# Side-chain swaps in a nanobody against a putative endonuclease

The target is a putative endonuclease from Pseudomonadota.

Target sequence: MRDPIQPCVYILASRRNGTLYTGVTGDLVRRVALHRAATAGFCATYGVHRLVYFELLGRMEDAILREKRVKRWRRAWKLALIEGVNPGWEDLYQSLRTGDLNLAPFAAPPIRGDRRDALGPGPSPDQVRSRPG

Starting nanobody, numbered sequentially along the chain: EVQLVESGGRLVRTGGSLRLSCAASGTTSSIIAMGWFRQAPGKEREVVAAIHPVLRKTWHADSVKGRFTISRDNAKNTVYLQMNSLKPEDTAVYYCAARAFLFRSSSTKDYWGQGTQVTVSS

Structure prediction before any mutation:
């Protein structure tokens, strides 16, 4: 089986509380890169390049339906959606893109000699990296 | 919050095959990568394979290339590790991990399963 596309709904903004563009794609990083590089079209004309929101869906059909609904929302609802997860309106593109560079280094839980020594009891898989003790 | 449940670990003979599964639940709409790690007794935990569906990339450790294959079913938020041509040195506890994107800080957080034991007998 091929590793398929990853359906995503996303929102680009020109700036905090600026012009918005809602889209759907199977390849978020590539699609946003194209928006950022474009010299013609809506996003280029209005400077809409910041990736301020995305959500991943399992099926493209569901992503398309979601995108159509979000596109028709009142502006206030779109702002609430963005600010609910990204109140600083940070541009998520670079952080998302650099995630690839870290395929090997997931933060590992602390290593235990056997199951519960050295550091005391064996921790659950750590939320971050390791735990003392 | 993301929860991961591994399954499939068991005892197999050298040369055998085994498929591990890891189902993710909870707030899965922000999971941007998943992977498998293993820890053999007395060894450090090492990454075995990873998949980044947003970047559409996969990676396998040199020690398992050609024998193990990571794959993902997006609709079920499930990642698999198909392990073929198993060797005694593959004996370990295998852990599933998921990397979630944190919008507030434009950073990531990793979640781990409890592990599943794979034992390869000679």
């Amino acid at each position: 089986m091929r590793d398929p596309i990853q359906p995503c709904v996303y929102i680009l903004a020109s700036r905090r509380n600026g012009t918005l563009y809602t889209g759907v794609t199977g390849d978020l990083v590539r699609r946003v890169a194209l928006h950022r590089a474009a010299t013609a079209g809506f996003c280029a004309t209005y400077g809409v390049h910041r990736l301020v929101y995305f959500e991943l869906l399992g099926r493209m059909e569901d992503a398309i339906l979601r995108e159509k609904r979000v596109k028709r929302w009142r502006r206030a609802w779109k702002l609430a959606l963005i600010e609910g997860v990204n109140p600083g309106w940070e541009d998520l593109y670079q952080s998302l893109r650099t995630g690839d560079l870290n395929l090997a280094p997931f933060a590992a839980p602390p290593i235990r000699g056997d199951r519960r020594d050295a550091l005391g009891p064996g921790p659950s898989p750590d939320q971050v990296r390791s735990r003392p003790g | 919050e993301v929860q991961l449940v591994e399954s499939g670990g068991r005892l197999v003979r050298t040369g055998g095959s085994l498929r591990l599964s890891c189902a993710a639940s909870g707030t899965t709409s922000s999971i941007i990568a998943m992977g498998w790690f293993r820890q053999a007794p007395g060894k450090e935990r090492e990454v075995v394979a990873a998949i980044h569906p947003v970047l559409r990339k996969t990676w396998h450790a040199d020690s398992v290339k050609g024998r193990f294959t990571i794959s993902r079913d997006n609709a079920k938020n499930t990642v698999y590790l198909q392990m073929n041509s198993l060797k005694p040195e593959d004996t370990a506890v295998y852990y599933c991990a998921a990397r979630a994107f944190l919008f507030r800080s434009s950073s990531t957080k990793d979640y781990w399963g409890q592990g599943t034991q794979v034992t390869v007998s000679s």

All structures, and the effect of every swap, come from computational prediction rather than measurement.

## I32E/V54Y

The starting nanobody is the first reference. Its I32, in CDR1, rests on target L96, and V54, in CDR2, lies against target L56 and L96.

Predicted affinity falls sharply, and the model finds no reliable binding mode. A charge or a bulky ring may fit poorly against these leucines, though the two effects cannot be separated.

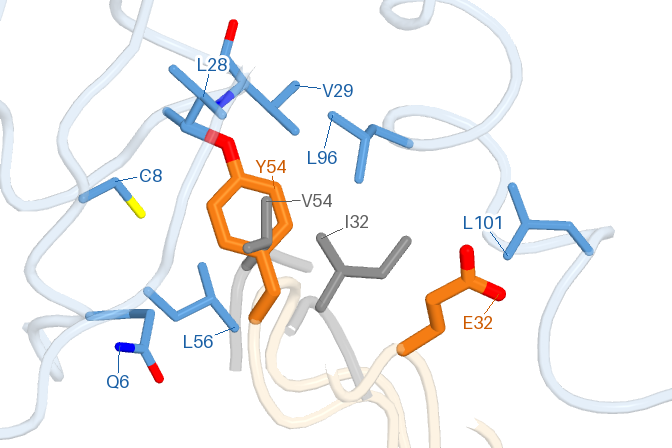
I32E/V54Y near target L56 and L96, with old side chains in gray, new ones in orange and target residues in blue. Only one of the repeated predictions is pictured each time, with dashes for its possible hydrogen bonds; the text goes by what most predictions agree on, which may be fewer bonds.

## P53R/L55N

Both swaps lie in CDR2, where P53 touches target Q6 and L55 touches target D100.

Predicted binding is improved, and this design becomes the reference. R53 hydrogen-bonds to target Q6 and reaches target L56, while N55 has no lasting partner. The binder shifts, and its R56 and R72 gain hydrogen bonds to the backbone of target D3 and P4, respectively. This added polar network plausibly explains the gain.

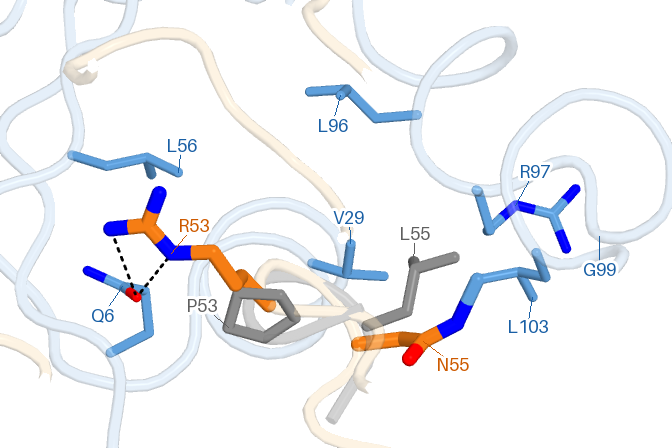
P53R/L55N with target Q6, L56 and L96.

## G35Y/R99K

G35, in CDR1, only grazes target F106, while R99, in CDR3, leans against it.

Predicted binding is essentially unchanged, so the reference stays. Both new residues meet target N102, Y35 through a hydrogen bond to its backbone. These contacts may offset the one lost with target F106.

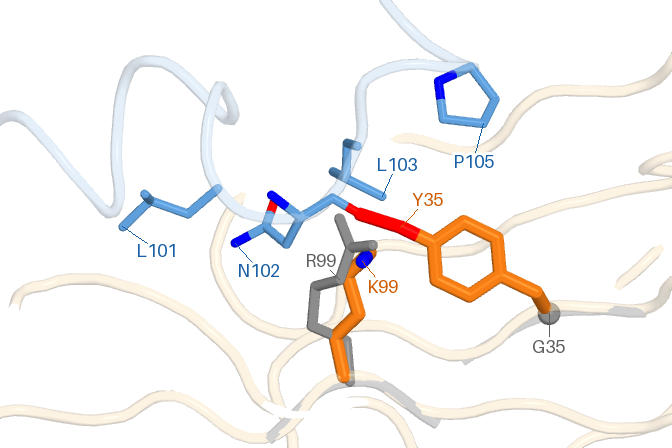
G35Y/R99K near target N102 and P105, with the old binder overlaid on the new pose.

## M34Y/R53Y

M34, in CDR1, has no consistent target partner. Binder R53 hydrogen-bonds to target Q6 and touches target L56.

Predicted affinity falls steeply, leaving no dependable pose. Losing the arginine's hydrogen bond may contribute. Position 34 also usually faces a nanobody's core, where tyrosine could disturb the loops.

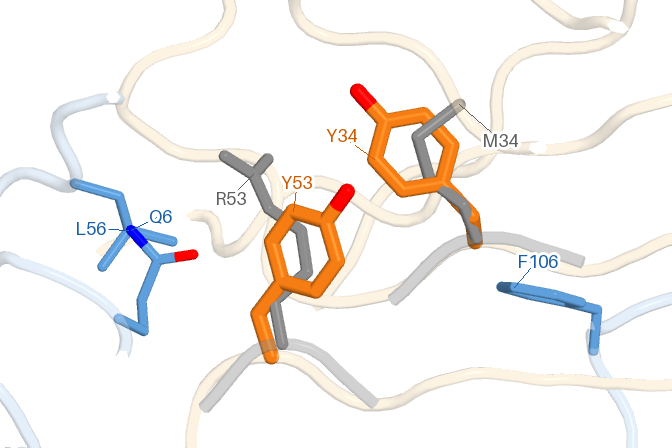
M34Y/R53Y with target Q6, L56 and F106.

## R53P/F103P

Binder R53, the partner of target Q6, returns to proline. F103, in CDR3, nestles among target Y53, F54, V85, N86 and L92.

Predicted binding is greatly reduced, and the binder cannot be placed with confidence. Since the starting design docks with P53, suspicion leans toward F103P, which takes a ring out of a largely hydrophobic patch and constrains the loop's backbone.

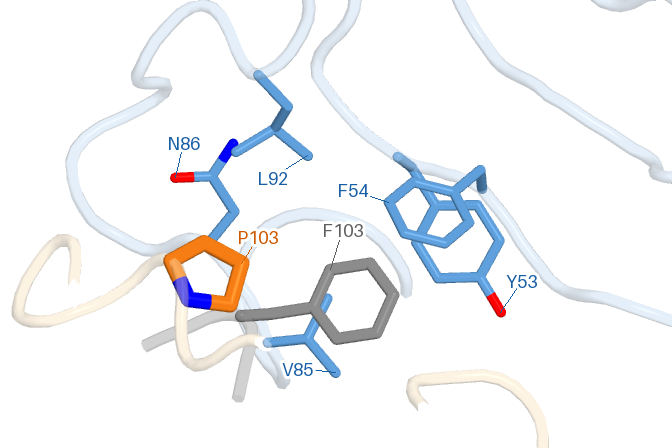
F103P among target Y53, F54, V85 and L92.

## A97I/F103L

In CDR3, A97 touches target F106, and F103 occupies the patch around target F54 and V85.

Predicted affinity holds about level, and the reference is kept. I97 still meets target F106, but L103 retains only target V85. The binder moves, drawing framework W112 away from target A108 and P109. The thinner contacts do not explain the neutral result, although the larger I97 might compensate.

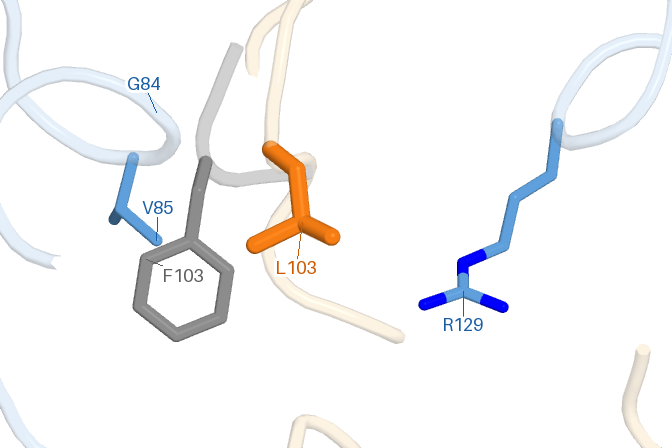
F103L beside target G84 and V85, with the old binder superimposed on the new pose.

## V54I/A97S

Binder V54 sits against target L28, L56 and L96, and binder A97 against target F106.

Predicted binding is about the same, and neither swap is carried forward. I54 trades target L28 for V29, and S97 stays on target F106. As the pose adjusts, binder R56 loses its hydrogen bond to target D3. Both sites seem to accept modest changes in size.

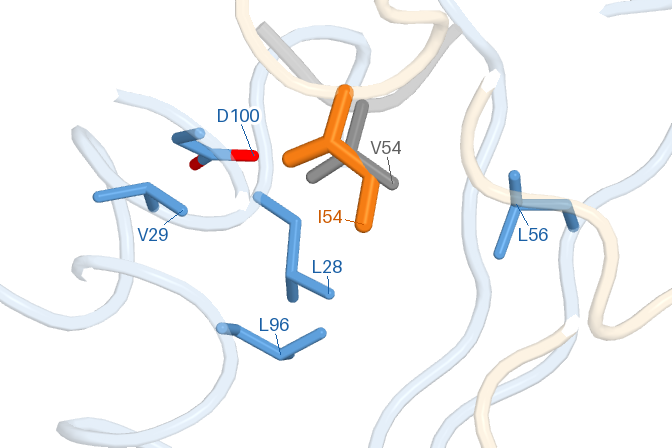
V54I with target L28, V29, L56 and L96.

## R53Q/F103L

This design alters binder R53, which bonds to target Q6, and binder F103, which covers the patch around target V85.

Predicted affinity falls far below the reference, with no trustworthy complex to inspect. F103L is tolerated alongside A97I, so glutamine may be a poor substitute for arginine here, or weakening both sites together may be too much.

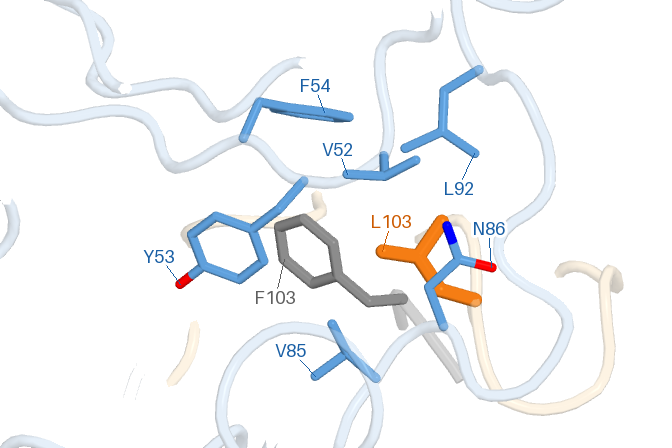
F103L near target Y53, F54, V85 and L92.

## N55L/T58R

In CDR2, N55 lacks a stable contact, and T58 only brushes target D3.

Predicted affinity rises markedly, making this the reference. R58 forms a salt bridge with target D3, while the restored L55 skims target V29, L96, R97 and G99. Binder R104 loses a backbone hydrogen bond to target V85. The new charge pair is the likeliest source of the gain, though the leucine may share in it.

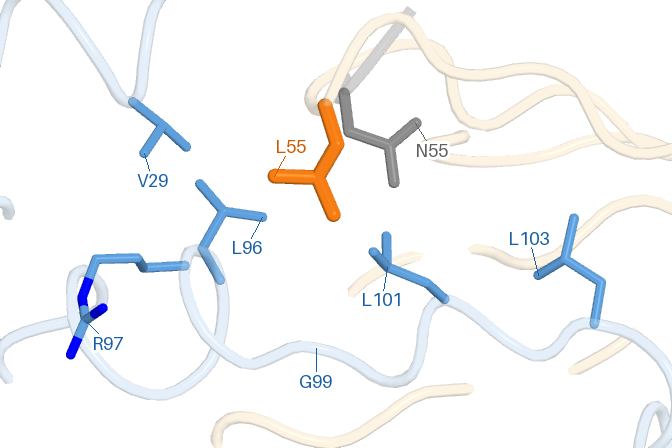
N55L near target V29, L96, R97 and G99.

## R56Y/L102I

Binder R56 forms a salt bridge with target D27, touches target I5 and bonds to the backbone of target D3 and P4, but lies near the like-charged target R2. L102, in CDR3, makes no persistent contact.

Predicted binding is improved, and both swaps enter the reference. In a shifted pose, Y56 lies against target D3 and D27 and hydrogen-bonds to the backbone of target Q6 and G26. I102 remains without a partner. Binder R104 regains its bond to target V85, while binder W112 leaves target F106. Relief of charge repulsion may help, but an indirect effect of I102 is also possible.

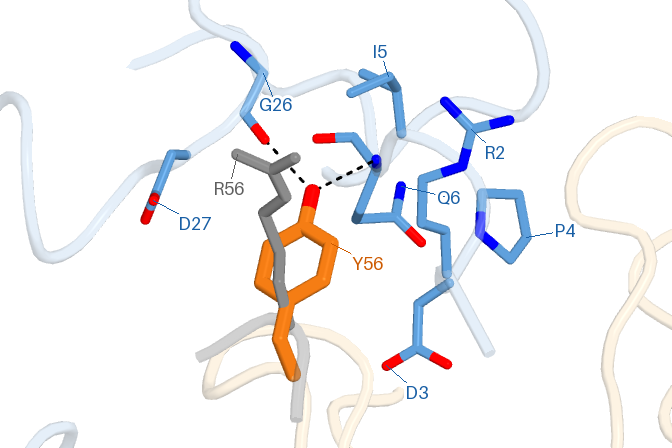
R56Y with target R2, D3, Q6, G26 and D27.

## I31L/F101G

I31, in CDR1, lightly touches target L56. F101, in CDR3, sits among target F54, L92, S95 and L96.

A large fall in predicted affinity follows. L31 behaves much like the isoleucine, but G101 holds none of the ring's contacts. The binder shifts, and its R53 and Y56 lose their hydrogen bonds to target Q6. Emptying the hydrophobic site is the probable cause.

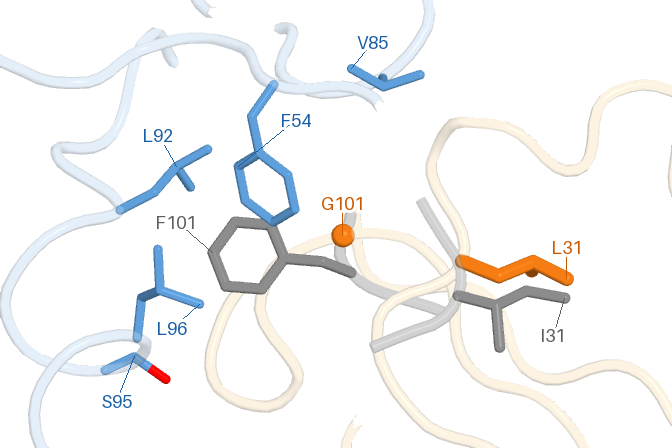
I31L/F101G with target F54, L92, S95 and L96.

## M34I/S106Y

Binder M34 now has a marginal contact with target F106. S106, in CDR3, skirts target E90, D91, L92 and S95.

Predicted binding is strongly reduced. Y106 hydrogen-bonds to target E90 and presses on target L92, but binder F101 slips off target L96 and framework R45 off target P109. The tyrosine may push the binder out of a better fit, or I34 may disturb its core.

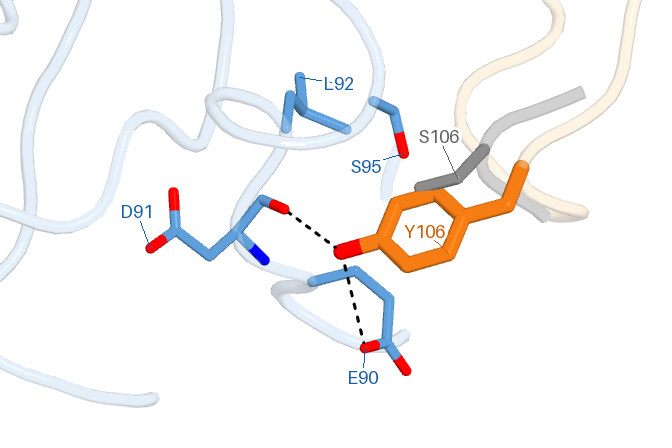
S106Y beside target E90, D91, L92 and S95.

## R53P/F103L

In the current reference, binder R53 still bonds to target Q6, and binder F103 still contacts target Y53, F54, V85, N86 and L92.

Predicted affinity falls heavily, and no credible pose emerges. This echoes R53Q/F103L and suggests that binder Y56 and R58 cannot make up for changing both positions.

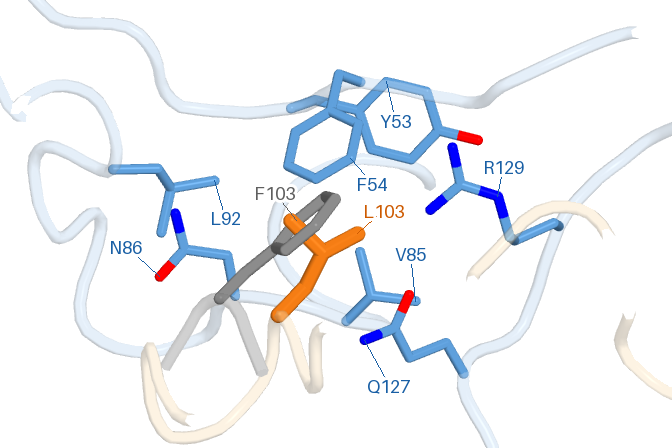
F103L with target Y53, F54, V85 and N86.

## F101K/F103W

These CDR3 phenylalanines both contact target F54 and L92.

Predicted binding is much reduced, and the binder's placement becomes uncertain. Lysine would bring a charge into a nonpolar site, and tryptophan may be too large for the adjoining one. Either could be responsible.

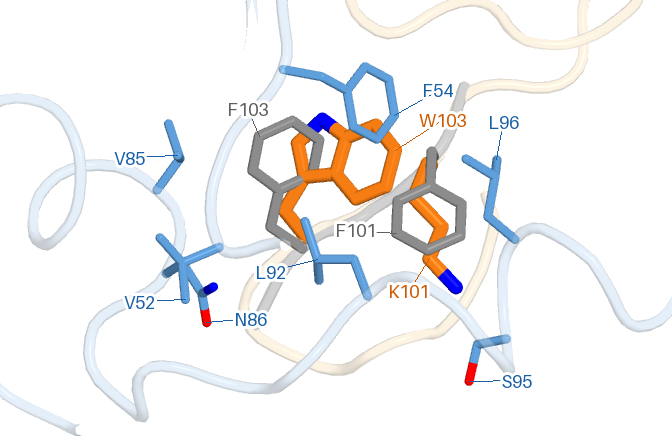
F101K/F103W laid onto the earlier pose, near target F54, V85, L92 and L96.

## R58T/F101L

Binder R58 pairs with target D3, and binder F101 lies against target F54, L92, S95 and L96.

Predicted affinity falls substantially. T58 loses the salt bridge and merely grazes target L103. In the altered pose, binder L101 touches only target F54 and L101, and framework R72 lets go of target P4. Both the missing charge pair and the smaller hydrophobic side chain probably contribute.

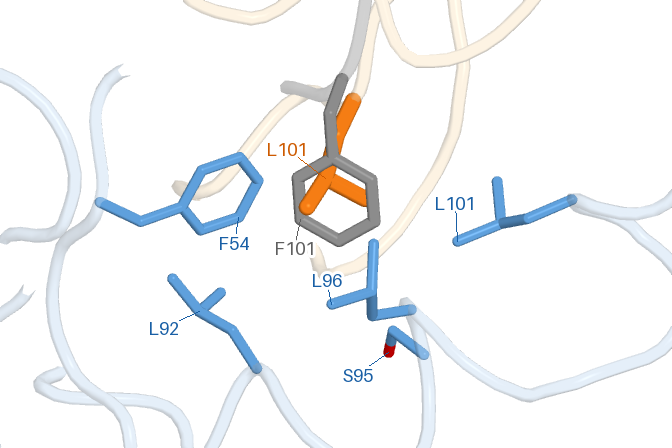
F101L with target F54, L92, L96 and L101.

## Y56L/R99Q

Binder Y56 touches target D3 and D27 and bonds to the backbone of target Q6 and G26. Binder R99 rests on target F106.

Predicted binding is little changed, so the reference stands. With the pose shifted, L56 keeps only target D27, while Q99 stays on target F106 and adds a hydrogen bond to the backbone of target P105. Either that bond compensates, or the tyrosine's bonds matter less than removing the positive charge near target R2.

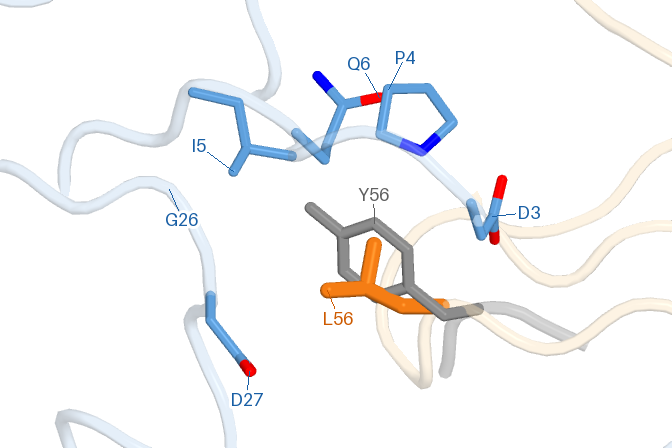
Y56L near target D3, Q6, G26 and D27.

## P53R/R56Y/T58R/L102I

The best design overall carries these swaps relative to the start. Its predicted binding is greatly improved, and its interface is modelled with confidence.

Final sequence: EVQLVESGGRLVRTGGSLRLSCAASGTTSSIIAMGWFRQAPGKEREVVAAIHRVLYKRWHADSVKGRFTISRDNAKNTVYLQMNSLKPEDTAVYYCAARAFIFRSSSTKDYWGQGTQVTVSS

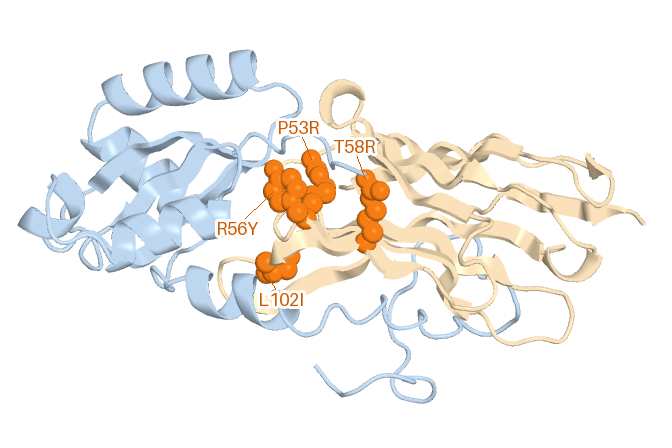
The final complex, with the target in pale blue, the binder in pale orange and side chains that differ from the start as orange spheres.

## What the target wants

The predictions favor phenylalanines at binder positions 101 and 103, covering the hydrophobic surface around target F54, V85, L92 and L96. Beside them, aliphatic residues suit the target's leucines: isoleucine at binder position 32, and valine or isoleucine at 54.

Near the target's N-terminus, they favor arginine at binder position 53 to bond with target Q6, and at 58 to pair with target D3. Binder position 56 appears best served by an uncharged residue such as tyrosine. Binder positions 97 and 99, facing target F106, are more permissive.

The predictions disfavor shrinking or charging binder F101, and replacing binder R53 and F103 together. Charge at binder position 32, tyrosine at 54 or 106, and changes to M34 also appear only in designs with much lower predicted affinity. Because every swap comes paired with another, these single-position preferences remain inferences.